Student: A phenylalanine in a loop stands out at this site on the target, a bacterial blue (type 1) copper domain-containing protein.

The target reads: MGKLRMLAAAGALVLAACSSTPAPQEVRVEATEFAFGPATIEVTAGLPVTLTLANVGSVEHDLTVQEIPLAERSAAEGPMEGHTMSPEAEQAQLHVAAPAGQPAELTFTPTQPGTYEFACSVPGHKEAGMIGTLVVRP

The starting nanobody reads: QVQLQESGGGLVQPGGSLRLSCAASGDTFSIRAMGWYRQSPGKQRELVATILNSGRTFHVYSVKGRFTISRENAKNAWYLQMNSLKPEDTGVYYCHAVMYTGPSSWGQGTQVTVSS

Co-folded model of the target and the binder:
């Protein structure tokens, strides 16, 4: 009399057929001189994130996170149109760059709850205040 | 969310002046930065100037020394003082609010026409 646990074993999967692939969490961050907005974004660990960096400024901006645990199939790098790679951007585990007036996208799946700083790696921009916080919730 | 309404546009001769206003309502305490943007005929919308909540300003090179962004906290209003106007300044001017949390907001735009 313990056969209905196949529903309770939903952790099993979720199946998914019944449970489709989780929809990506879509977040949009705008960049201008010299701020990101929103300055805090929240996502859930284990779910895919599609981040759009919308550069509404007059110069190039990027968004970098130096260290963040990611699922192995995450794409860590977005389009690189006209972007000059700084050493900080080359080392970042997440990186997406957007030319002035253009958007760019990055898709990733964070695996570890925590708070992670993101910043613009173009020289001088972080110091001018281009910093934000990515909150990964359990 | 915030709503933004521009005003102060119009027709002016080269060398003239205009003052644009952007009135904000709603969750105005969440505004991190306000910007003025313009869209000239046949071009993409471009940044003109920004003012951060800290009061720090930035003006693009083509308007530096001629335009001044400012704000009046008591009225939840932001301004763009435009002096020494040139025909290339013609366009629709938008204010844009970057928020600490939640989506940004754009105004509806106000037309500035500089012609002799």
């Amino acid at each position: 009399m313990g056969k209905l646990r196949m529903l309770a074993a939903a952790g099993a999967l979720v199946l998914a057929a019944c449970s489709s692939t989780p929809a990506p969490q879509e977040v949009r961050v705008e960049a201008t001189e010299f701020a990101f907005g929103p300055a805090t974004i929240e996502v859930t660990a284990g779910l895919p994130v599609t981040l759009t960096l919308a550069n509404v400024g007059s110069v190039e901006h990027d968004l970098t996170v130096q260290e963040i645990p990611l699922a192995e199939r995450s794409a860590a790098e977005g389009p690189m149109e006209g972007h000059t790679m700084s050493p900080e951007a080359e080392q970042a585990q997440l990186h997406v760059a957007a030319p002035a007036g253009q958007p760019a996208e990055l898709t990733f799946t964070p695996t570890q709850p925590g708070t992670y700083e993101f910043a613009c790696s173009v020289p001088g921009h972080k110091e001018a205040g281009m910093i934000g916080t990515l909150v990964v919730r359990p | 969310q915030v709503q933004l309404q521009e005003s102060g546009g119009g027709l002016v001769q080269p060398g003239g002046s205009l003052r644009l206003s952007c009135a904000a309502s709603g969750d105005t305490f969440s505004i991190r930065a306000m910007g003025w943007y313009r869209q000239s005929p046949g071009k993409q919308r471009e940044l003109v100037a920004t003012i951060l909540n800290s009061g720090r300003t930035f003006h693009v090179y083509s308007v530096k020394g001629r335009f001044t962004i400012s704000r009046e906290n008591a009225k939840n209003a932001w301004y763009l003082q435009m002096n020494s106007l040139k025909p290339e300044d013609t366009g629709v001017y938008y204010c844009h609010a970057v928020m600490y949390t939640g989506p940004s907001s754009w105004g509806q735009g106000t037309q500035v026409t500089v012609s002799s």

How do they meet?

Tutor: Every structure and outcome here is a computed view of the interface, with no laboratory measurement behind it. Numbering is sequential along each chain, not by an antibody scheme. That phenylalanine is the target's Phe34, which lies against the binder's CDR2. CDR1 and CDR3 meet nearby residues, while the binder's framework Tyr37 and Leu47 cover the target's Val56 to Ser58. Each mutant is built on the baseline, the best design so far, and compared with it.

Student: Take F58Y+H96R. The binder's Phe58 in CDR2 rests against the target's Glu33 and Phe34, and its His96 in CDR3 hydrogen-bonds to the target's Glu30.

Tutor: This mutant is predicted to bind far worse, with no reliable placement on the target. Arginine complements glutamate in charge but may be too long here, though neither swap is isolated.

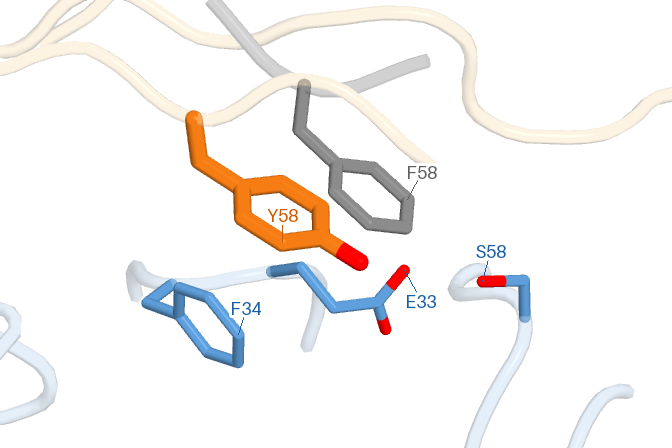
F58Y near the target's Glu33, Phe34 and Ser58, with the old side chain gray, the new one orange and target residues blue. Dashes in these pictures mark polar contacts in a single prediction; the description keeps to bonds found in a majority of the models.

Student: What about L52F+G102S? The binder's Leu52 in CDR2 grazes the target's Phe34 and Ala35, and its Gly102 in CDR3 brushes the target's Pro38.

Tutor: Predicted binding is much worse, and the pose becomes uncertain. Such light contacts explain little, though both replacements need more room.

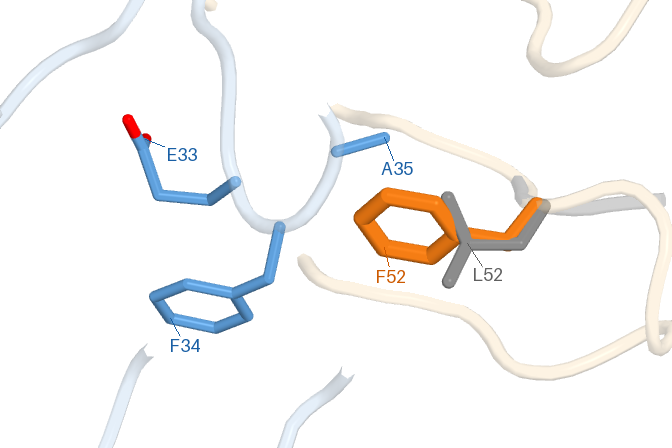
L52F overlaid on the baseline pose, by the target's Glu33, Phe34 and Ala35.

Student: And F58S+H96P+S104D? The binder's Phe58 covers the target's Glu33 and Phe34, while its His96 and Ser104, both in CDR3, hydrogen-bond to the target's Glu30.

Tutor: It is expected to bind far worse, without a dependable pose. Serine removes a ring, proline cannot donate a hydrogen bond, and aspartate would put negative charge near a glutamate. Any could contribute.

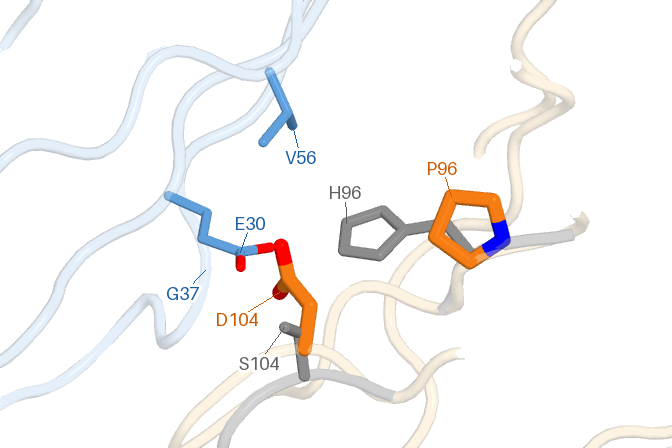
S104D and H96P overlaid on the baseline pose, with the target's Glu30, Gly37 and Val56.

Student: How does R32L+F58I fare? The binder's Arg32 in CDR1 lies along the target's Ala35 and Ala39 and hydrogen-bonds to the backbone of target Phe36 and Gly129. Its Phe58 meets the target's Glu33 and Phe34.

Tutor: Much worse, by prediction, and no clear arrangement emerges. Leucine cannot make arginine's hydrogen bonds, and isoleucine lacks a flat aromatic face, but their effects cannot be separated.

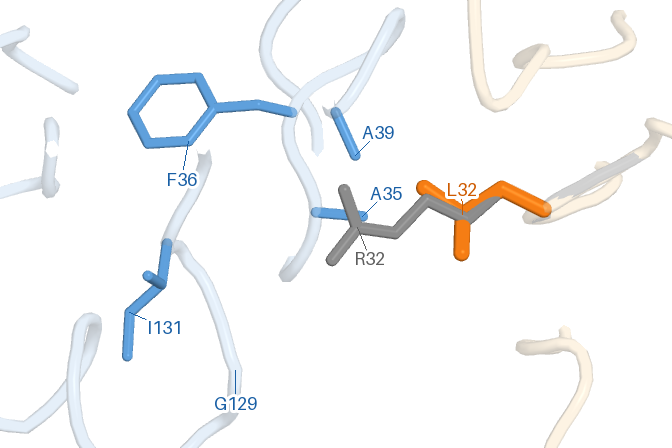
R32L overlaid on the baseline pose, among the target's Ala35, Phe36, Ala39, Gly129 and Ile131.

Student: Consider R32Y+T101I. The binder's Arg32 has those same contacts, and its Thr101 in CDR3 skims the target's Pro38.

Tutor: This pair is predicted to bind better and becomes the baseline. The binder's Tyr32 leans on the target's Ala35 without arginine's hydrogen bonds, and its Ile101 still only skims the target's Pro38. Meanwhile, the binder's Tyr100 in CDR3, already bonded backbone to backbone with the target's Ala39, adds a similar bond to target Thr40. The loop may sit better, though neither swap can claim the credit alone.

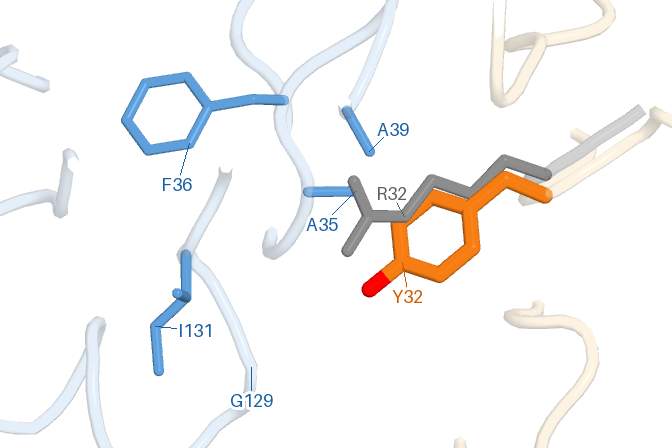
R32Y with the target's Ala35, Phe36, Ala39, Gly129 and Ile131.

Student: What follows from Y32E+I101R? The binder's Tyr32 leans on the target's Ala35, and its Ile101 grazes the target's Pro38.

Tutor: The mutant is modelled as binding far worse, with its position unresolved. Glutamate may be unwelcome near backbone carbonyls, and the new arginine would face a nonpolar proline.

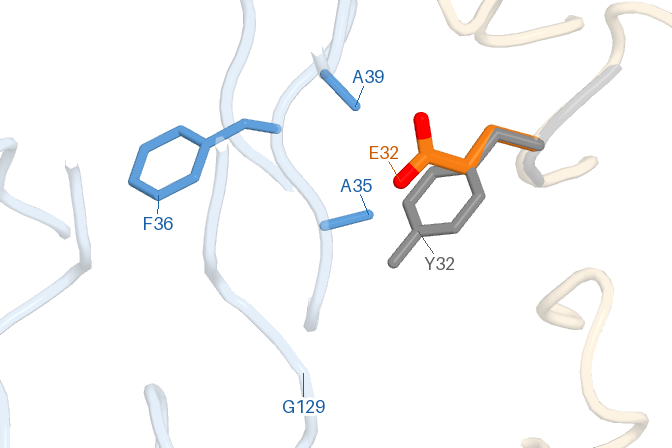
Y32E overlaid on the baseline pose, near the target's Ala35, Phe36, Ala39 and Gly129.

Student: Then T50K+F58I+H96R? The binder's Thr50 in CDR2 hydrogen-bonds to the backbone of target Glu33. Its Phe58 covers target Glu33 and Phe34, and its His96 bonds to target Glu30.

Tutor: Predicted binding falls sharply, and no pose is trustworthy. Positive charge near glutamates sounds attractive, but long side chains may not fit where compact ones made hydrogen bonds. The lost ring could matter too.

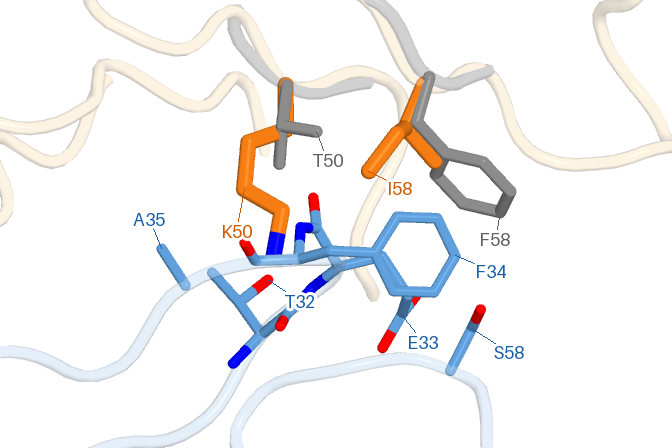
T50K and F58I overlaid on the baseline pose, by the target's Thr32, Glu33, Phe34, Ala35 and Ser58.

Student: What of H96W+Y100T? The binder's His96 bonds to the target's Glu30, and its Tyr100 pairs with the backbone of target Ala39 and Thr40.

Tutor: It is predicted to bind far worse. Yet the binder's Trp96 keeps the bond to target Glu30 and adds contact with target Thr32, while its Thr100 retains the backbone pairing. The binder's Leu47 does lose touch with the target's Ser58, perhaps because tryptophan shifts the fit, but the contacts hardly explain so large a drop.

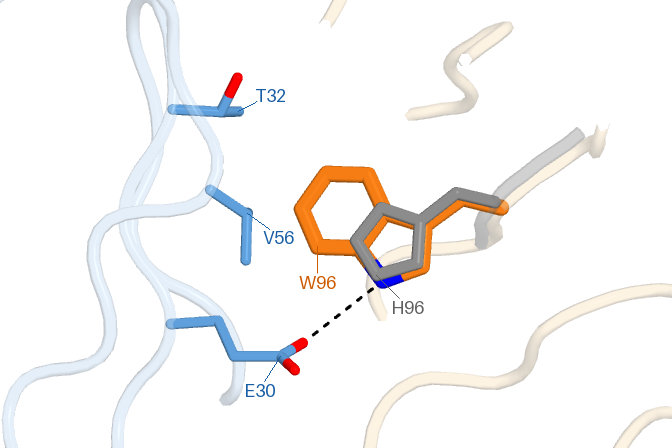
H96W beside the target's Glu30, Thr32 and Val56.

Student: And F58L+Y100R? The binder's Phe58 rests on the target's Glu33 and Phe34, and its Tyr100 bonds to the backbone of target Ala39 and Thr40.

Tutor: Expected binding is much worse, with no settled pose. Both rings are gone. Arginine could form the same backbone bonds, so any harm from that swap may involve the loop's shape.

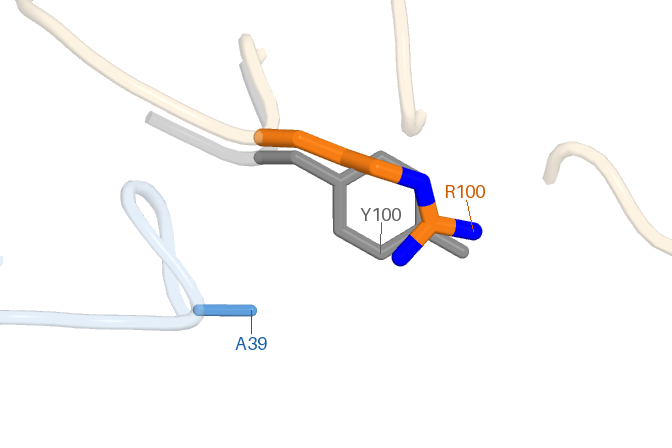
Y100R near the target's Ala39.

Student: How about Y32R+F58Y? The binder's Tyr32 touches the target's Ala35, and its Phe58 touches target Glu33 and Phe34.

Tutor: The prediction is better binding, so both swaps enter the baseline alongside T101I. The binder's restored Arg32 lies against target Ala39 and hydrogen-bonds to the backbone of target Phe36, Gly129 and Ile131. Its Tyr58 keeps the ring contacts and adds a hydrogen bond to the target's Ser58. Either may help. Since F58Y is tolerated here, H96R looks the likelier problem in the first mutant.

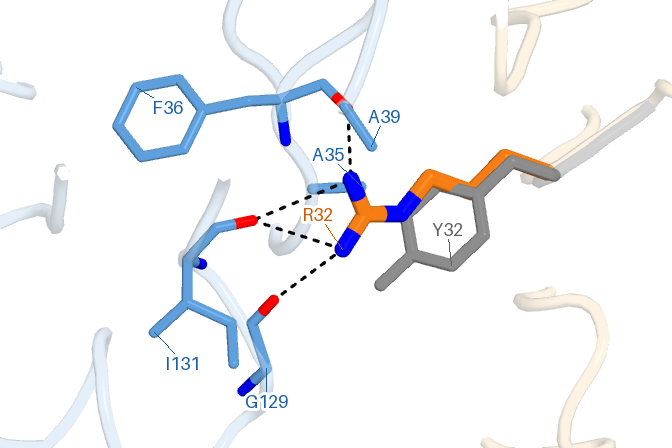
Y32R with the target's Ala35, Phe36, Ala39, Gly129 and Ile131.

Student: What happens with M99F+G102H, both in CDR3? The binder's Met99 brushes the target's Gly37, Pro38 and Ala39, and its Gly102 brushes target Pro38.

Tutor: This one is computed to bind far worse. The new rings touch those residues just as faintly. Elsewhere, the binder's Arg32 loses its bond to target Phe36, and its Leu47 loses contact with target Gly57. The added bulk may nudge the whole nanobody.

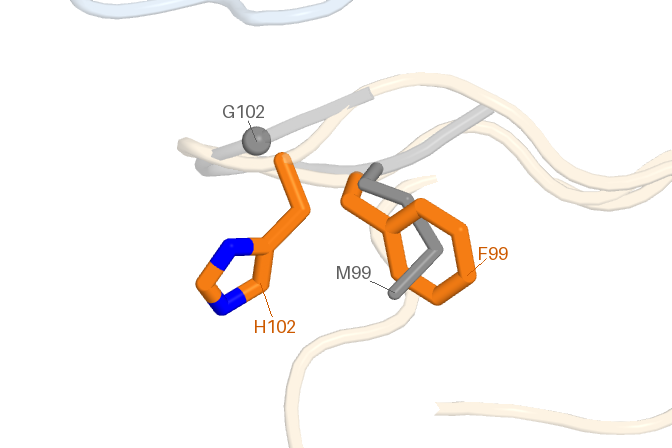
M99F and G102H, with no target residue close enough to be drawn.

Student: Take R32K+L52M+Y100R. The binder's Arg32 touches target Ala39 and bonds to the backbone of target Phe36, Gly129 and Ile131. Its Leu52 grazes target Phe34, Ala35 and Ala128, and its Tyr100 now pairs with target Ala39 alone.

Tutor: Much worse binding is predicted, and the placement is unreliable. Y100R also appears in an earlier poor mutant, which makes it a suspect, though it never comes alone.

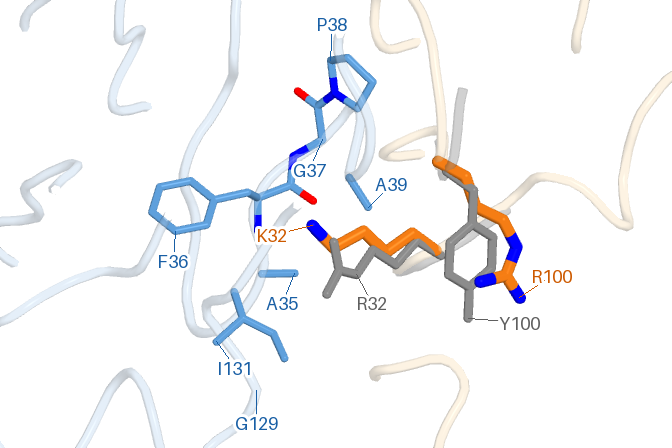
R32K and Y100R overlaid on the baseline pose, with the target's Ala35 to Ala39, Gly129 and Ile131.

Student: And R32K+R56P+V98I? The binder's Arg32 has the contacts just described, and its Arg56 in CDR2 rests on the target's Ala128. Its Val98 in CDR3 lightly touches target Glu30, Thr32, Phe36 and Gly37.

Tutor: This mutant is predicted to bind better, and all its swaps join the baseline. The binder's Lys32 lies along target Ala35 and Ala39 and bonds to the backbone of target Ile131. Its Pro56 makes no lasting contact, while its Ile98 sits firmly against target Thr32 and Gly37. Isoleucine's extra carbon plausibly fills a gap and proline may stiffen CDR2, but no swap is isolated.

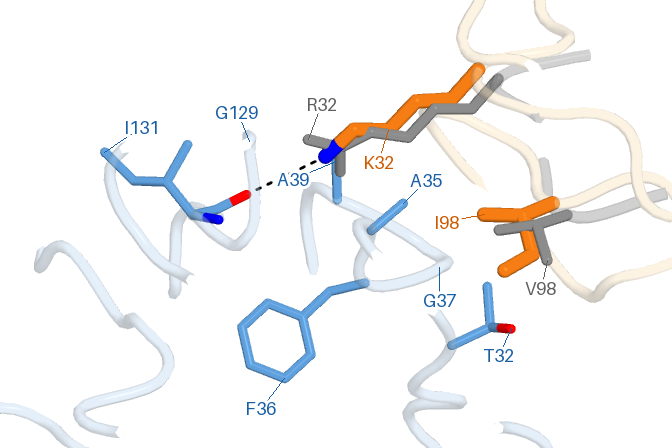
R32K and V98I among the target's Thr32, Ala35, Phe36, Gly37, Ala39, Gly129 and Ile131.

Student: What about A33V+I98E? The binder's Ala33 in CDR1 grazes the target's Ala35, and its Ile98 presses on target Thr32 and Gly37.

Tutor: Modelled binding is far worse, with no convincing pose. Glutamate would bring negative charge into a snug spot near the target's Glu30, and valine may crowd its neighbours.

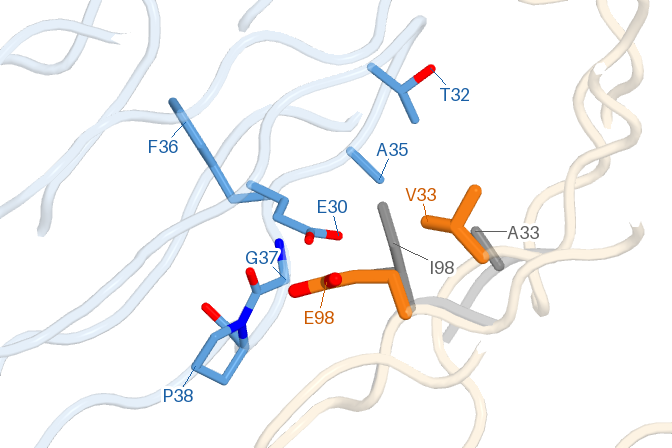
I98E and A33V overlaid on the baseline pose, near the target's Glu30, Thr32 and Ala35 to Pro38.

Student: Then Y100F+I101E+S104R? The binder's Tyr100 pairs with the backbone of target Ala39 and Thr40, its Ile101 skims target Pro38 and Thr40, and its Ser104 bonds to target Glu30.

Tutor: It is expected to bind much worse, and its position is uncertain. Arginine may overshoot the glutamate that serine reaches, although the lost tyrosine hydroxyl or the new negative charge could also be responsible.

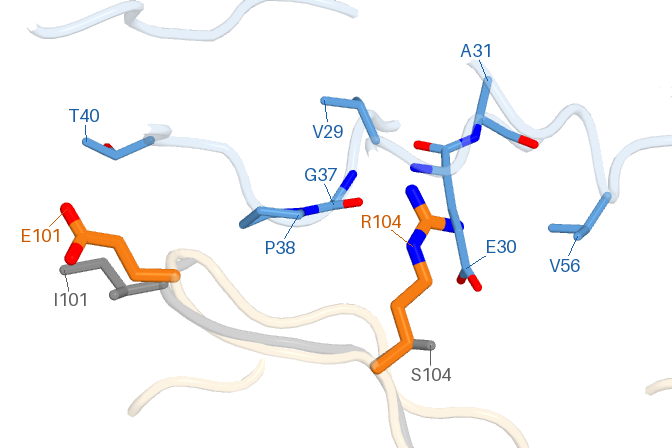
S104R and I101E overlaid on the baseline pose, with target residues including Glu30, Gly37, Pro38 and Thr40.

Student: How does Y100W+S104T do? The binder's Tyr100 again pairs with target Ala39 and Thr40, and its Ser104 with target Glu30.

Tutor: Far worse, according to the prediction, with no definite pose. Both swaps could in principle keep those bonds, so the contacts offer no explanation. Space may be tight.

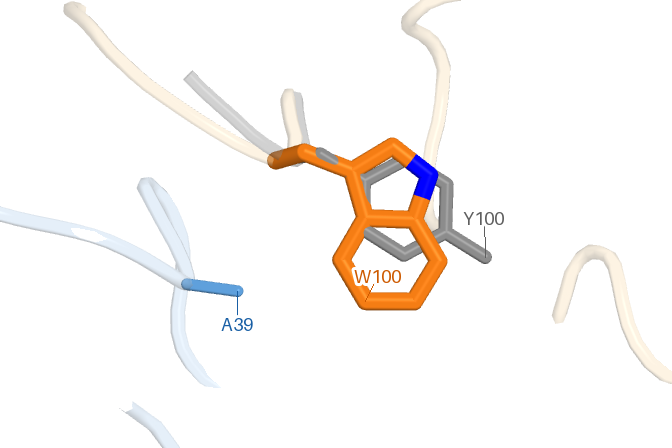
Y100W overlaid on the baseline pose, beside the target's Ala39.

Student: And A33V+T50H? The binder's Ala33 brushes the target's Ala35, and its Thr50 bonds to the backbone of target Glu33.

Tutor: Predicted binding is much worse, and the nanobody finds no reliable seat. Both side chains grow, perhaps holding it away from the target's loop.

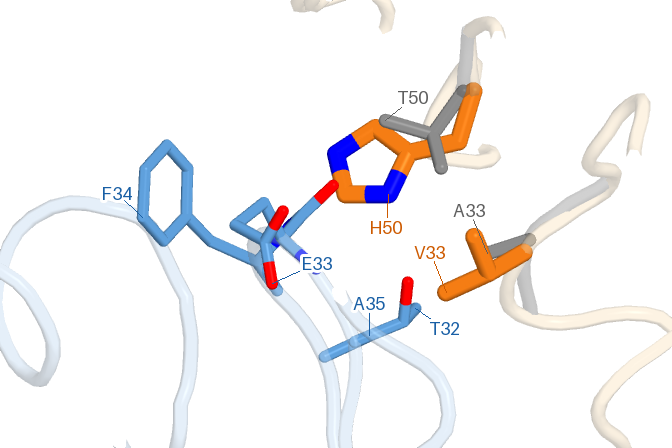
T50H and A33V overlaid on the baseline pose, by the target's Thr32, Glu33, Phe34 and Ala35.

Student: Which design is best overall?

Tutor: The one carrying R32K+R56P+F58Y+V98I+T101I. It is predicted to bind far better than the start, with a confidently modelled interface.

Its sequence is: QVQLQESGGGLVQPGGSLRLSCAASGDTFSIKAMGWYRQSPGKQRELVATILNSGPTYHVYSVKGRFTISRENAKNAWYLQMNSLKPEDTGVYYCHAIMYIGPSSWGQGTQVTVSS

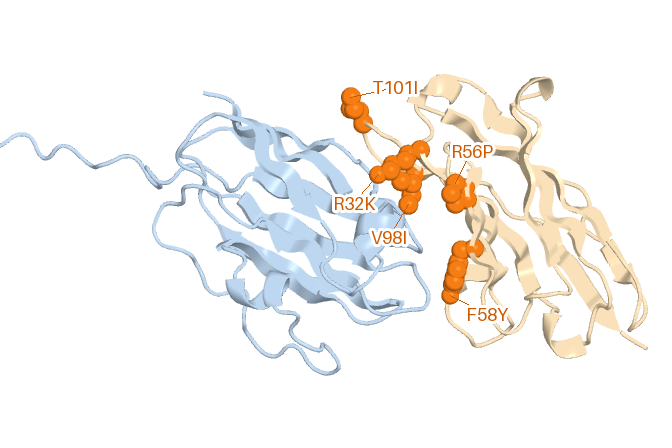
The whole final complex, with the target pale blue, the binder pale orange and side chains that differ from the start as orange spheres.

Student: What does this target want from a binder?

Tutor: The predictions favor compact hydrogen-bond donors, the binder's His96 and Ser104, at the target's Glu30, and an aromatic ring at binder position 58 against target Glu33 and Phe34. The binder's Thr50 bonds to the backbone of target Glu33, while its framework Tyr37 and Leu47 hold target Thr32 and Val56 to Ser58.

They also favor the binder's nonpolar Ile98 against target Thr32 and Gly37, with Met99 and Tyr100 in its CDR3 pairing backbone to backbone along target Ala39 and Thr40. Binder position 32 accepts lysine, arginine or tyrosine, all able to reach across the target's small alanines.

They disfavor mutants with acids at binder positions 32, 98, 101 or 104, extra bulk at 33, 50, 96 or 102, no ring at 58, or any of the tested replacements for Tyr100. Because the swaps always come in combination, each preference remains an inference.